Nanobody substitutions against a Micrococcales plasmid stabilization protein

The target was a plasmid stabilization protein from Micrococcales, or possibly one domain of it: MTARRVVSTRRADEDIVRALEGYLEAEAREAASDLIQALQDARDLLSMHPSLGSARHAAETGILELRSLALRRFPFILFYTDDADAVRIHRVLHSSRDLPAELTGD

The starting nanobody, numbered sequentially along the chain rather than by an antibody scheme: DVQLQASGGGSVQAGGSLRLSCVASQNILEFYLLGWYRQVPGSQRERVALIAEGLILYAGSVEGRFTISRDNAKNSIYLQMNNLKPEDSAVYYCRAAGRRAYWGQGTQVTVSS

Backbone model:
């Protein structure tokens, strides 16, 4: 089994920064550091096991091959696809958001 | 209270290099996220690079050409910009974020073809 390259989109990076800034504004610096570690652990997991995430959001969004992975101990869901060139993280969204609206664009 | 002083902008030909500097008025170790943003007239300010402990992010358009770094002893962050292109022309802003976020005043970068 060969480790897959894992990349993130510009929008996924913006989601990550927004999440980190939210913890910093709440003076939760340790939580921000723990979130960075959780994201790295998730990337490592997806690199070895790209089909691990749930496909349950694919039907709701109409986005073929969409998978999701909930971050441990954080209310964030990582949305990705296993593309030919890489595992591509598209969004990192808080579980309380209107996920179908956020995922289908605009 | 926190002031960020950005410098190092200027005019260069395409393919050239510039190094931006940003000096903070207080210890930058108090900020978790440090970064550089840029803005062209009529557009939103966009993130170019960000550095935190355990995380460095670059915009896709600058990856491999730009390097963000920090020097805690000089209370500064830097952006080394290599192989500059005309589309890199913008006003560049440094940003430091902890409980609150602070912006430096911009420094203009102009890249001629």
């Amino acid at each position: 089994m060969t480790a897959r390259r894992v990349v993130s989109t510009r929008r996924a990076d913006e989601d990550i920064v927004r999440a980190l800034e939210g913890y910093l504004e709440a003076e939760a610096r340790e939580a921000a550091s723990d979130l960075i570690q959780a994201l790295q652990d998730a990337r490592d997991l997806l690199s070895m096991h790209p089909s691990l995430g749930s496909a349950r959001h694919a039907a709701e969004t109409g986005i073929l091959e969409l998978r999701s992975l909930a971050l441990r101990r954080f209310p964030f869901i990582l949305f990705y696809t296993d593309d030919a060139d890489a595992v591509r993280i598209h969004r990192v969204l808080h579980s309380s958001r209107d996920l179908p609206a956020e995922l289908t664009g605009d | 209270d926190v002031q960020l002083q950005a410098s190092g902008g200027g005019s260069v030909q395409a393919g050239g290099s510039l190094r931006l500097s940003c000096v903070a008025s207080q210890n930058i170790l108090e900020f978790y996220l440090l970064g550089w943003y840029r803005q062209v007239p009529g557009s939103q300010r966009e993130r170019v690079a960000l550095i935190a402990e355990g995380l460095i992010l670059y915009a896709g358009s600058v990856e491999g050409r730009f390097t963000i770094s920090r020097d805690n002893a000089k209370n500064s962050i830097y952006l080394q910009m290599n192989n500059l292109k005309p589309e890199d022309s913008a006003v560049y802003y440094c940003r430091a974020a902890g409980r609150r976020a602070y912006w430096g005043q911009g420094t203009q970068v102009t890249v001629s073809s």

Binding was never measured; every structure and outcome here is a computational prediction.

1. The binder with G54T was predicted to outbind its parent, the starting design. Glycine and threonine at this CDR2 position both only grazed target I36, but neighbouring E53 gained a hydrogen bond and packing with target S33. In CDR1, L29 lost its backbone hydrogen bond to target R29, and Y32 its contact with that arginine. Threonine may have helped indirectly, by restraining the loop. This mutant became the parent.

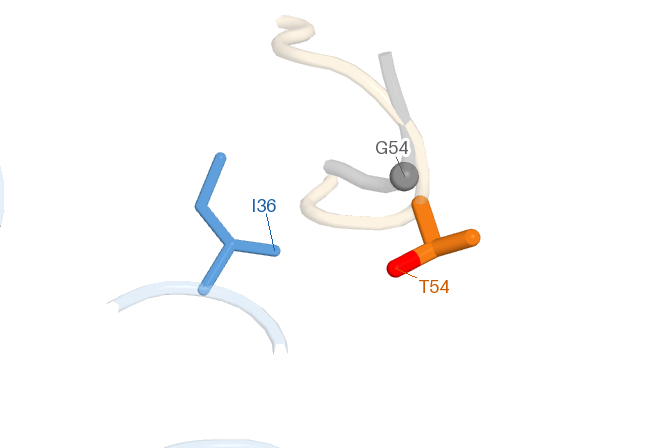
G54T beside target I36, with the old side chain in gray, the new one in orange and target residues in blue. Throughout, dashed lines are the polar contacts of just the one model drawn; the discussion ignores those that don't recur across predictions.

2. When L57I/R95I/R99H was applied, predicted binding weakened sharply, and no reliable complex emerged. In the parent, CDR2 L57 lay against target D13, while CDR3 R95 and R99 formed salt bridges with target E21 and E27. Removing both positive charges opposite this acidic surface was a plausible cause, though no substitution was tested alone. The parent was kept.

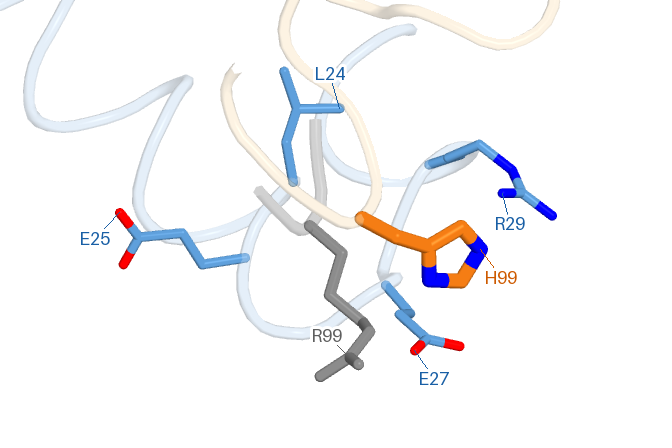
R99H laid onto the parent's pose, with target L24, E25, E27 and R29.

3. Modelled binding by the L50W/G98N mutant trailed far behind that of the parent, and its placement was uncertain. CDR2 L50 had rested on target V17, and CDR3 G98 had skimmed target L24 and E25. Tryptophan may have crowded the helix, or asparagine may have disturbed a turn suited to glycine. Neither was retained.

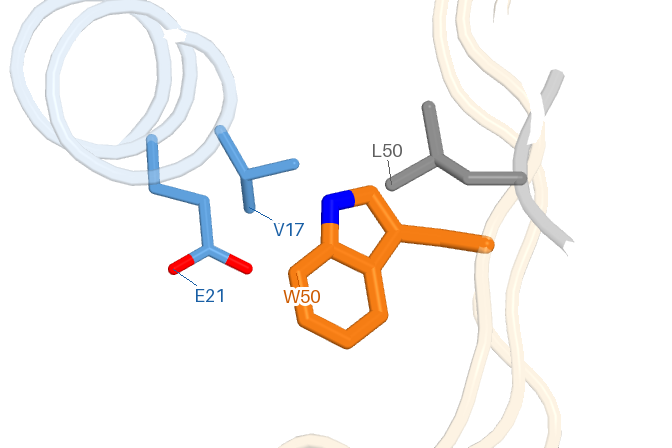
L50W with target V17 and E21.

4. T54L likely made the nanobody a much looser binder than the parent, leaving no dependable docking. T54 had hardly reached target I36, so lost contacts did not explain this. Exchanging a small polar side chain for a larger, purely hydrophobic one may have unsettled CDR2. Threonine stayed.

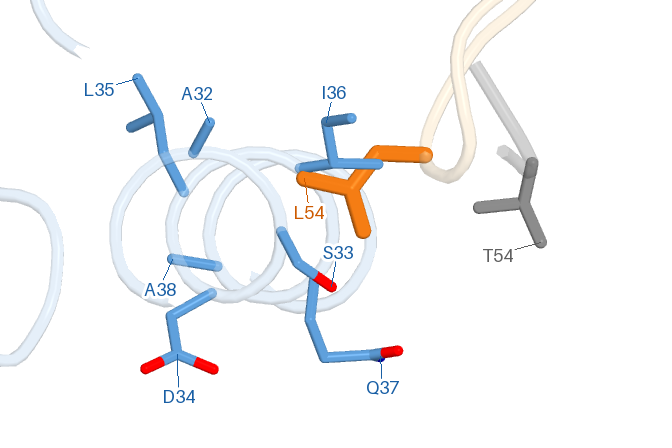
T54L laid onto the parent's pose, with target A32 through A38, including I36.

5. With A97R in place, the binder roughly matched the parent in predicted binding. The CDR3 alanine had only brushed target E21 and L24, whereas arginine lay along E21 and formed a salt bridge with it. Binder L29 and Y32 also regained their contacts with target R29. The cost of desolvating the charges may have offset the pairing. The parent was unchanged.

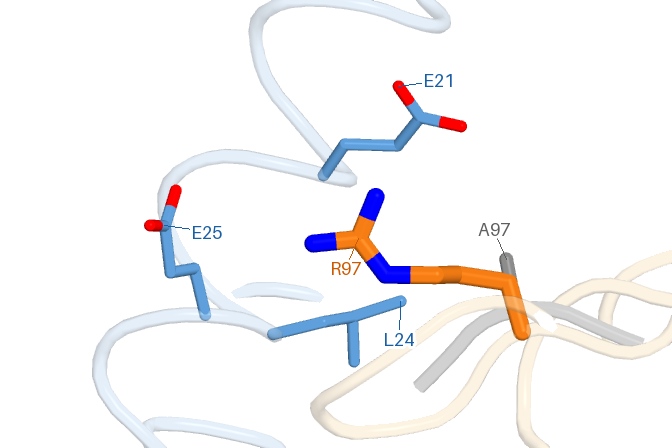
A97R with target E21, L24 and E25.

6. The binder with F31S/A97R was expected to outbind the parent. R97 now reached beyond alanine's faint contacts to form salt bridges with both target E21 and E25, while CDR1 S31 sat against target R29 as phenylalanine had. Since A97R alone had been neutral, the gain seemed to need F31S, either by itself or together with the arginine. This mutant became the parent.

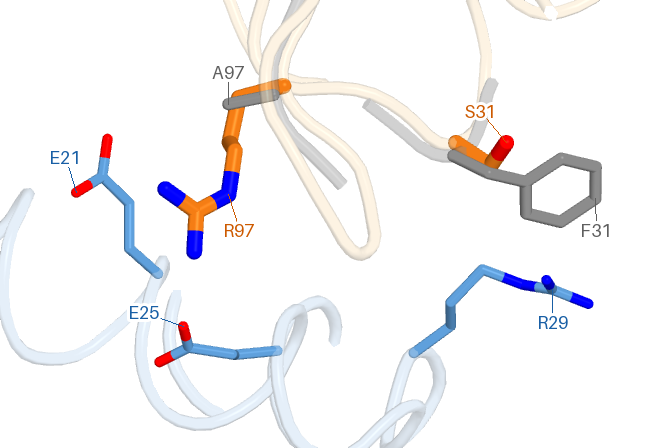
F31S and A97R with target E21, E25 and R29.

7. When S31D/L33R/L55M was applied, computed binding fell steeply, and the complex could not be modelled with confidence. Binder S31 had contacted target R29, CDR1 L33 had covered target L20 and L24, and CDR2 L55 had met target I36. Placing arginine against two leucines looked the most costly change, but the substitutions were not separated. All were discarded.

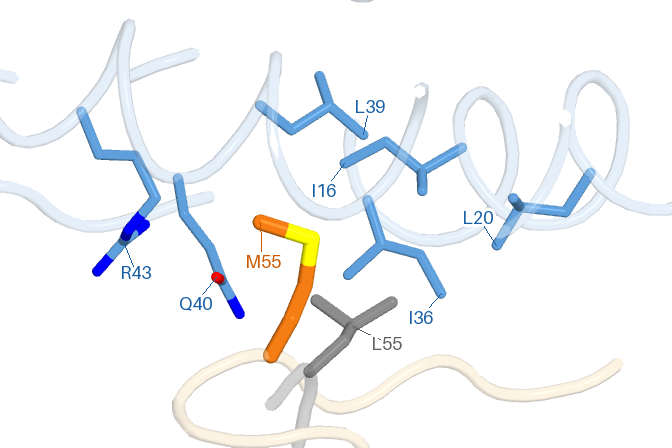
L55M with target I16, L20, I36, L39, Q40 and R43.

8. Predicted binding by the G98R/R99Q mutant resembled that of the parent. In CDR3, Q99 still lay against target E27, a loop residue, but with a hydrogen bond replacing the salt bridge. Where glycine had skimmed target L24 and E25, R98 met target R29, bringing like charges together. Binder R97 added packing with target E25. Gains and penalties may have cancelled, and the parent remained.

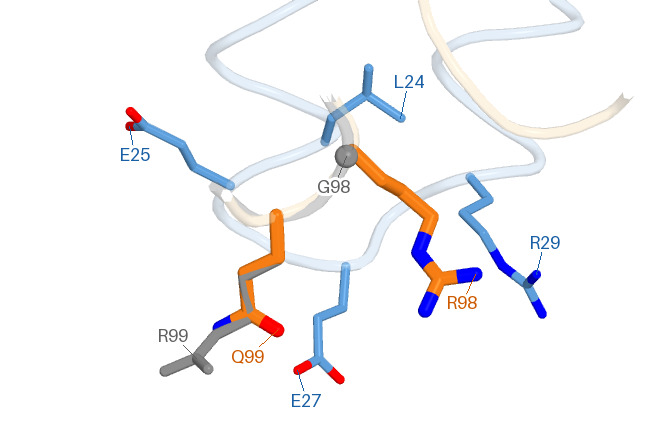
G98R and R99Q with target L24, E25, E27 and R29.

9. S31F/Y32F/R99V likely made the nanobody a tighter binder than the parent. Y32 had held no stable contact in that parent, but F32 settled among target L24, R29, A32, S33 and I36, a largely nonpolar patch that plausibly suited a ring without a hydroxyl. The restored F31 replaced serine's packing with a backbone hydrogen bond to target R29, and binder L29 and E30 gained the same kind of bond. V99 gave up the salt bridge to target E27 and only skirted that region, while binder L33 and E53 lost contact with target L20 and I36, respectively. Better seating of CDR1 was a reasonable explanation, though no single substitution could be credited. This mutant became the parent.

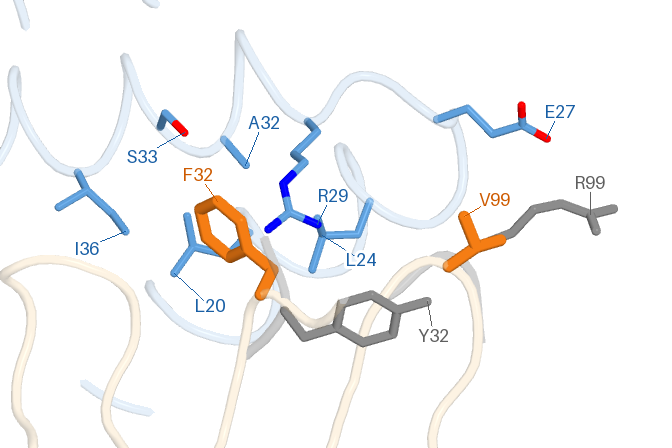
Y32F and R99V with target L20, L24, E27, R29, A32, S33 and I36.

10. With L33Q/A52L in place, the binder was predicted to underperform the parent by a wide margin. Q33 kept leucine's contact with target L24 but not with E21. In CDR2, L52 reached target L20 and I36, where alanine had only grazed I36. Binder F32 also gained target L20, but F31 lost its backbone bond to target R29. A polar group beside L24, or extra bulk shifting CDR1, may have outweighed the added packing. Both were dropped.

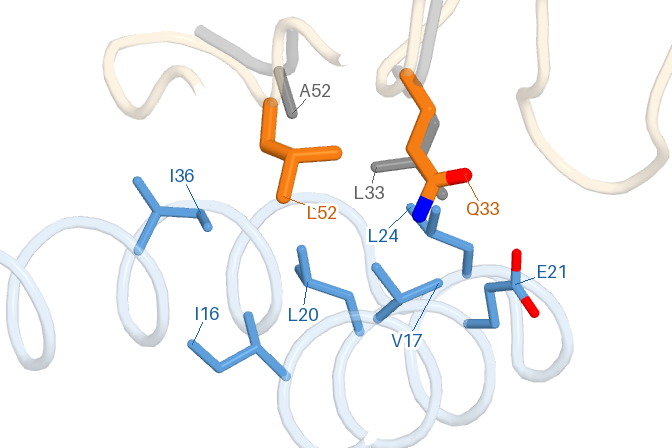
L33Q and A52L with target I16, V17, L20, E21, L24 and I36.

11. The binder with L33D/R97G/V99S was computed to fall far short of the parent, with no credible binding mode. V99 had been peripheral, but L33 had leaned on target E21 and L24, and R97 had paired with target E21 and E25. Adding a carboxylate near these glutamates while removing a counter-charge probably created repulsion. The parent was kept.

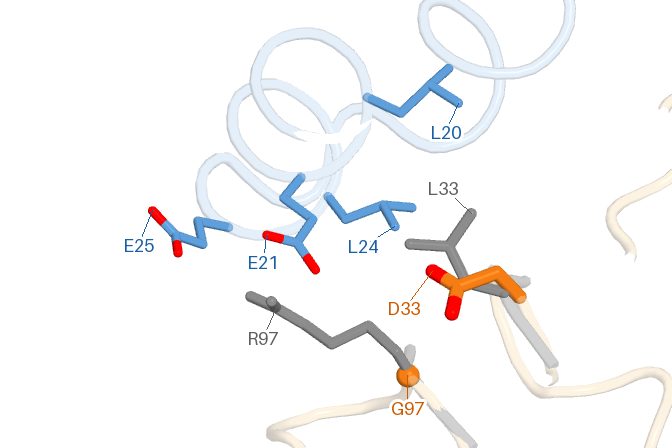
L33D and R97G laid onto the parent's pose, with target L20, E21, L24 and E25.

12. When L55I/G98R was applied, predicted binding weakened. I55 contacted target I36 as leucine had, and R98, like glycine, scarcely reached target L24. Binder E53 and V99 picked up target I36 and E27, respectively, but the backbone bond from binder F31 to target R29 disappeared. The substituted residues' own contacts did not explain the decline, and neither was adopted.

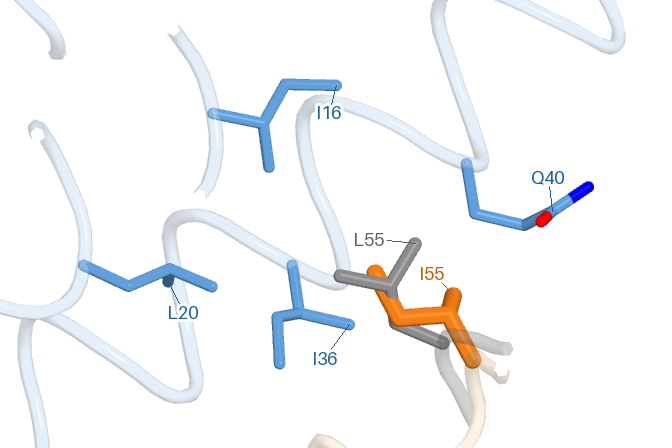
L55I with target I16, L20, I36 and Q40.

13. Modelled binding by the F32N/L57K mutant lagged far behind that of the parent. N32 touched target L24 and hydrogen-bonded to target R29, but gave up the ring's contacts with target A32, S33 and I36. K57 stayed against target D13 and added a hydrogen bond to target S8. Binder L29 and F31 lost their backbone bonds to target R29, and L55 left target I36, although L33 and E53 regained nonpolar contacts. Removing the ring probably loosened CDR1, but the lysine could also have contributed. The parent remained.

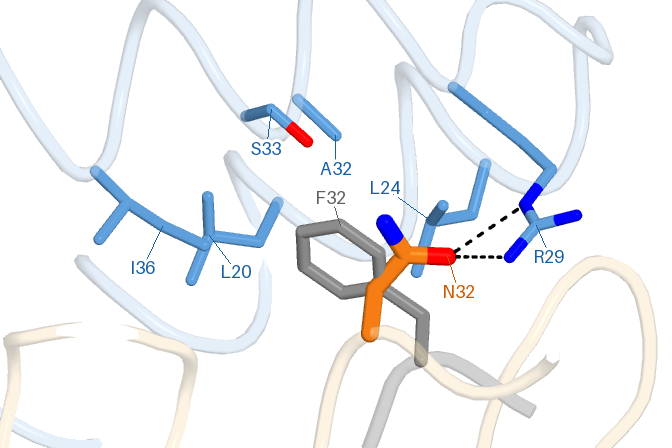
F32N with target L20, L24, R29, A32, S33 and I36.

14. R97M likely made the nanobody a far looser binder than the parent. Methionine lay against target L24 in place of arginine's salt bridges with target E21 and E25. Binder L33 also lost target E21, and F31 its backbone bond to target R29. Since alanine had earlier done as well as arginine, lost charge was probably not the whole story; a long nonpolar side chain may have displaced the neighbouring CDR1. Arginine stayed.

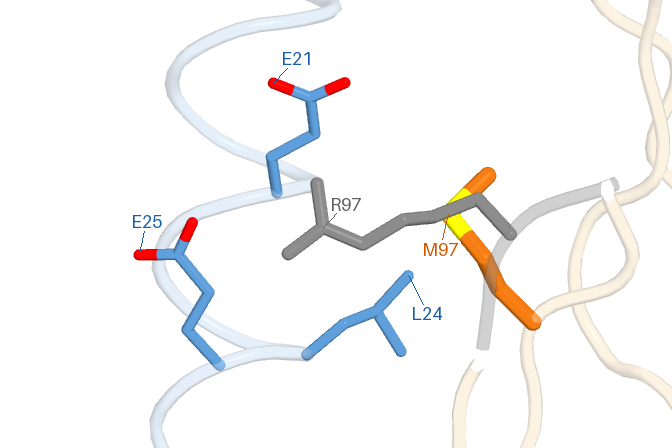
R97M with target E21, L24 and E25.

15. With L33V/L50I/L57F in place, the binder underperformed the parent in the prediction. The shorter V33 lost target E21 and hardly reached L24, while I50 remained as marginal to target V17 as leucine had been. F57 extended the contact with target D13 to I16 and V17, and binder E53 gained target I36. These additions may not have compensated for thinner packing at position 33. None was carried forward.

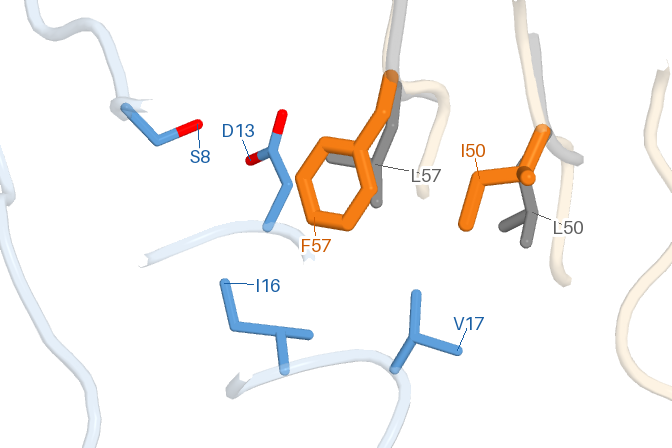
L50I and L57F with target S8, D13, I16 and V17.

16. The binder with L57V was predicted to bind less well than the parent. Valine still met target D13, and binder L50 moved into firmer contact with target V17, so the contacts gave no clear reason. Leucine's length and shape may simply have fitted this helix better, and it was kept.

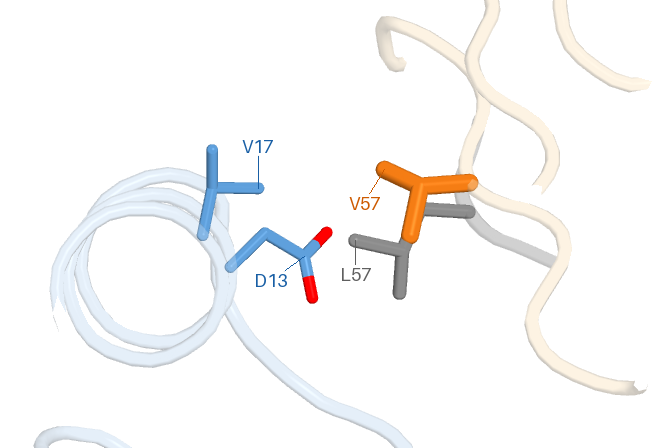
L57V with target D13 and V17.

17. When T54Q/R97A was applied, predicted binding stayed about level with the parent's. Q54 pressed against target I36, which threonine had only grazed, and hydrogen-bonded to target Q37. A97 gave up the salt bridges with target E21 and E25 and merely brushed L24, while binder L33 regained target L20. The glutamine may have compensated, or the salt bridges may have been worth little, as in mutant 5. The parent was retained.

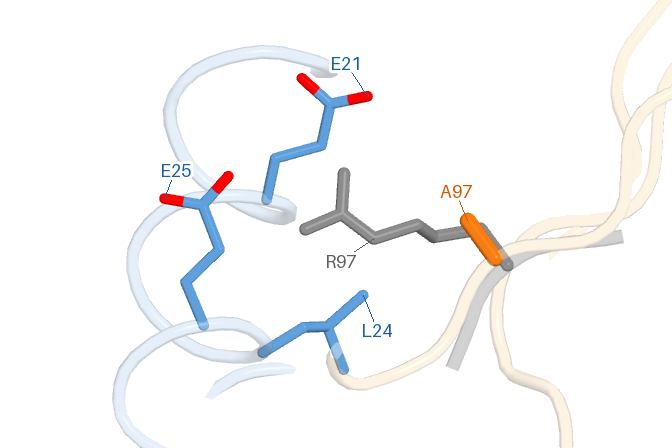
R97A with target E21, L24 and E25.

The best design was mutant 9, which differed from the start by Y32F/G54T/A97R/R99V. It had a confidently modelled interface and was predicted to bind far better than the starting nanobody.

Its sequence was: DVQLQASGGGSVQAGGSLRLSCVASQNILEFFLLGWYRQVPGSQRERVALIAETLILYAGSVEGRFTISRDNAKNSIYLQMNNLKPEDSAVYYCRARGVRAYWGQGTQVTVSS

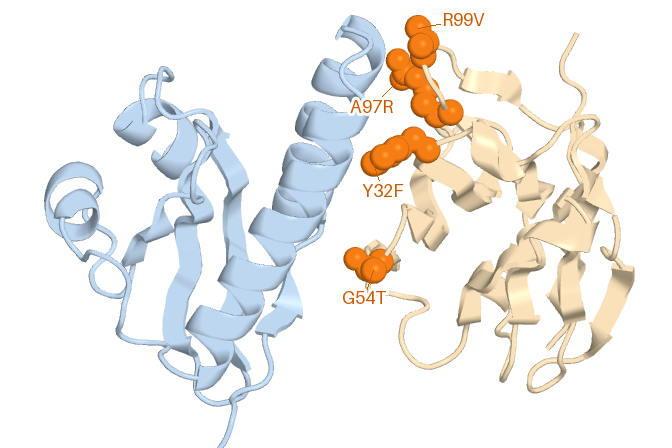
The final complex, with the target in pale blue, the binder in pale orange and side chains that differ from the start as orange spheres.

Overall, the predictions favored a nonpolar CDR1 seated on the target's helices. Binder position 32 suited phenylalanine, lying among target L24, R29, A32, S33 and I36, and position 33 suited leucine, against target E21 and L24. The backbone of binder residues 29 to 31 hydrogen-bonded to target R29, and several weaker mutants lost part of that arrangement. In CDR2, the predictions favored leucine at 55 against target I36, leucine at 57 against target D13, and a polar residue at 54, with E53 bonding to target S33.

Charge pairs completed the interface: binder E46 with target R10, R95 with target E21, and R97 with target E21 and E25. The arginine at 97 appeared replaceable by alanine in some backgrounds, and the salt bridge from position 99 to target E27 was dispensable. The clearest substitutions to avoid, each predicted to weaken binding on its own, were leucine at 54, methionine at 97 and, less severely, valine at 57. Asparagine at 32, polar, charged or shorter residues at 33, and added bulk at 50 or 52 were also disfavored, though only ever in combination with other changes.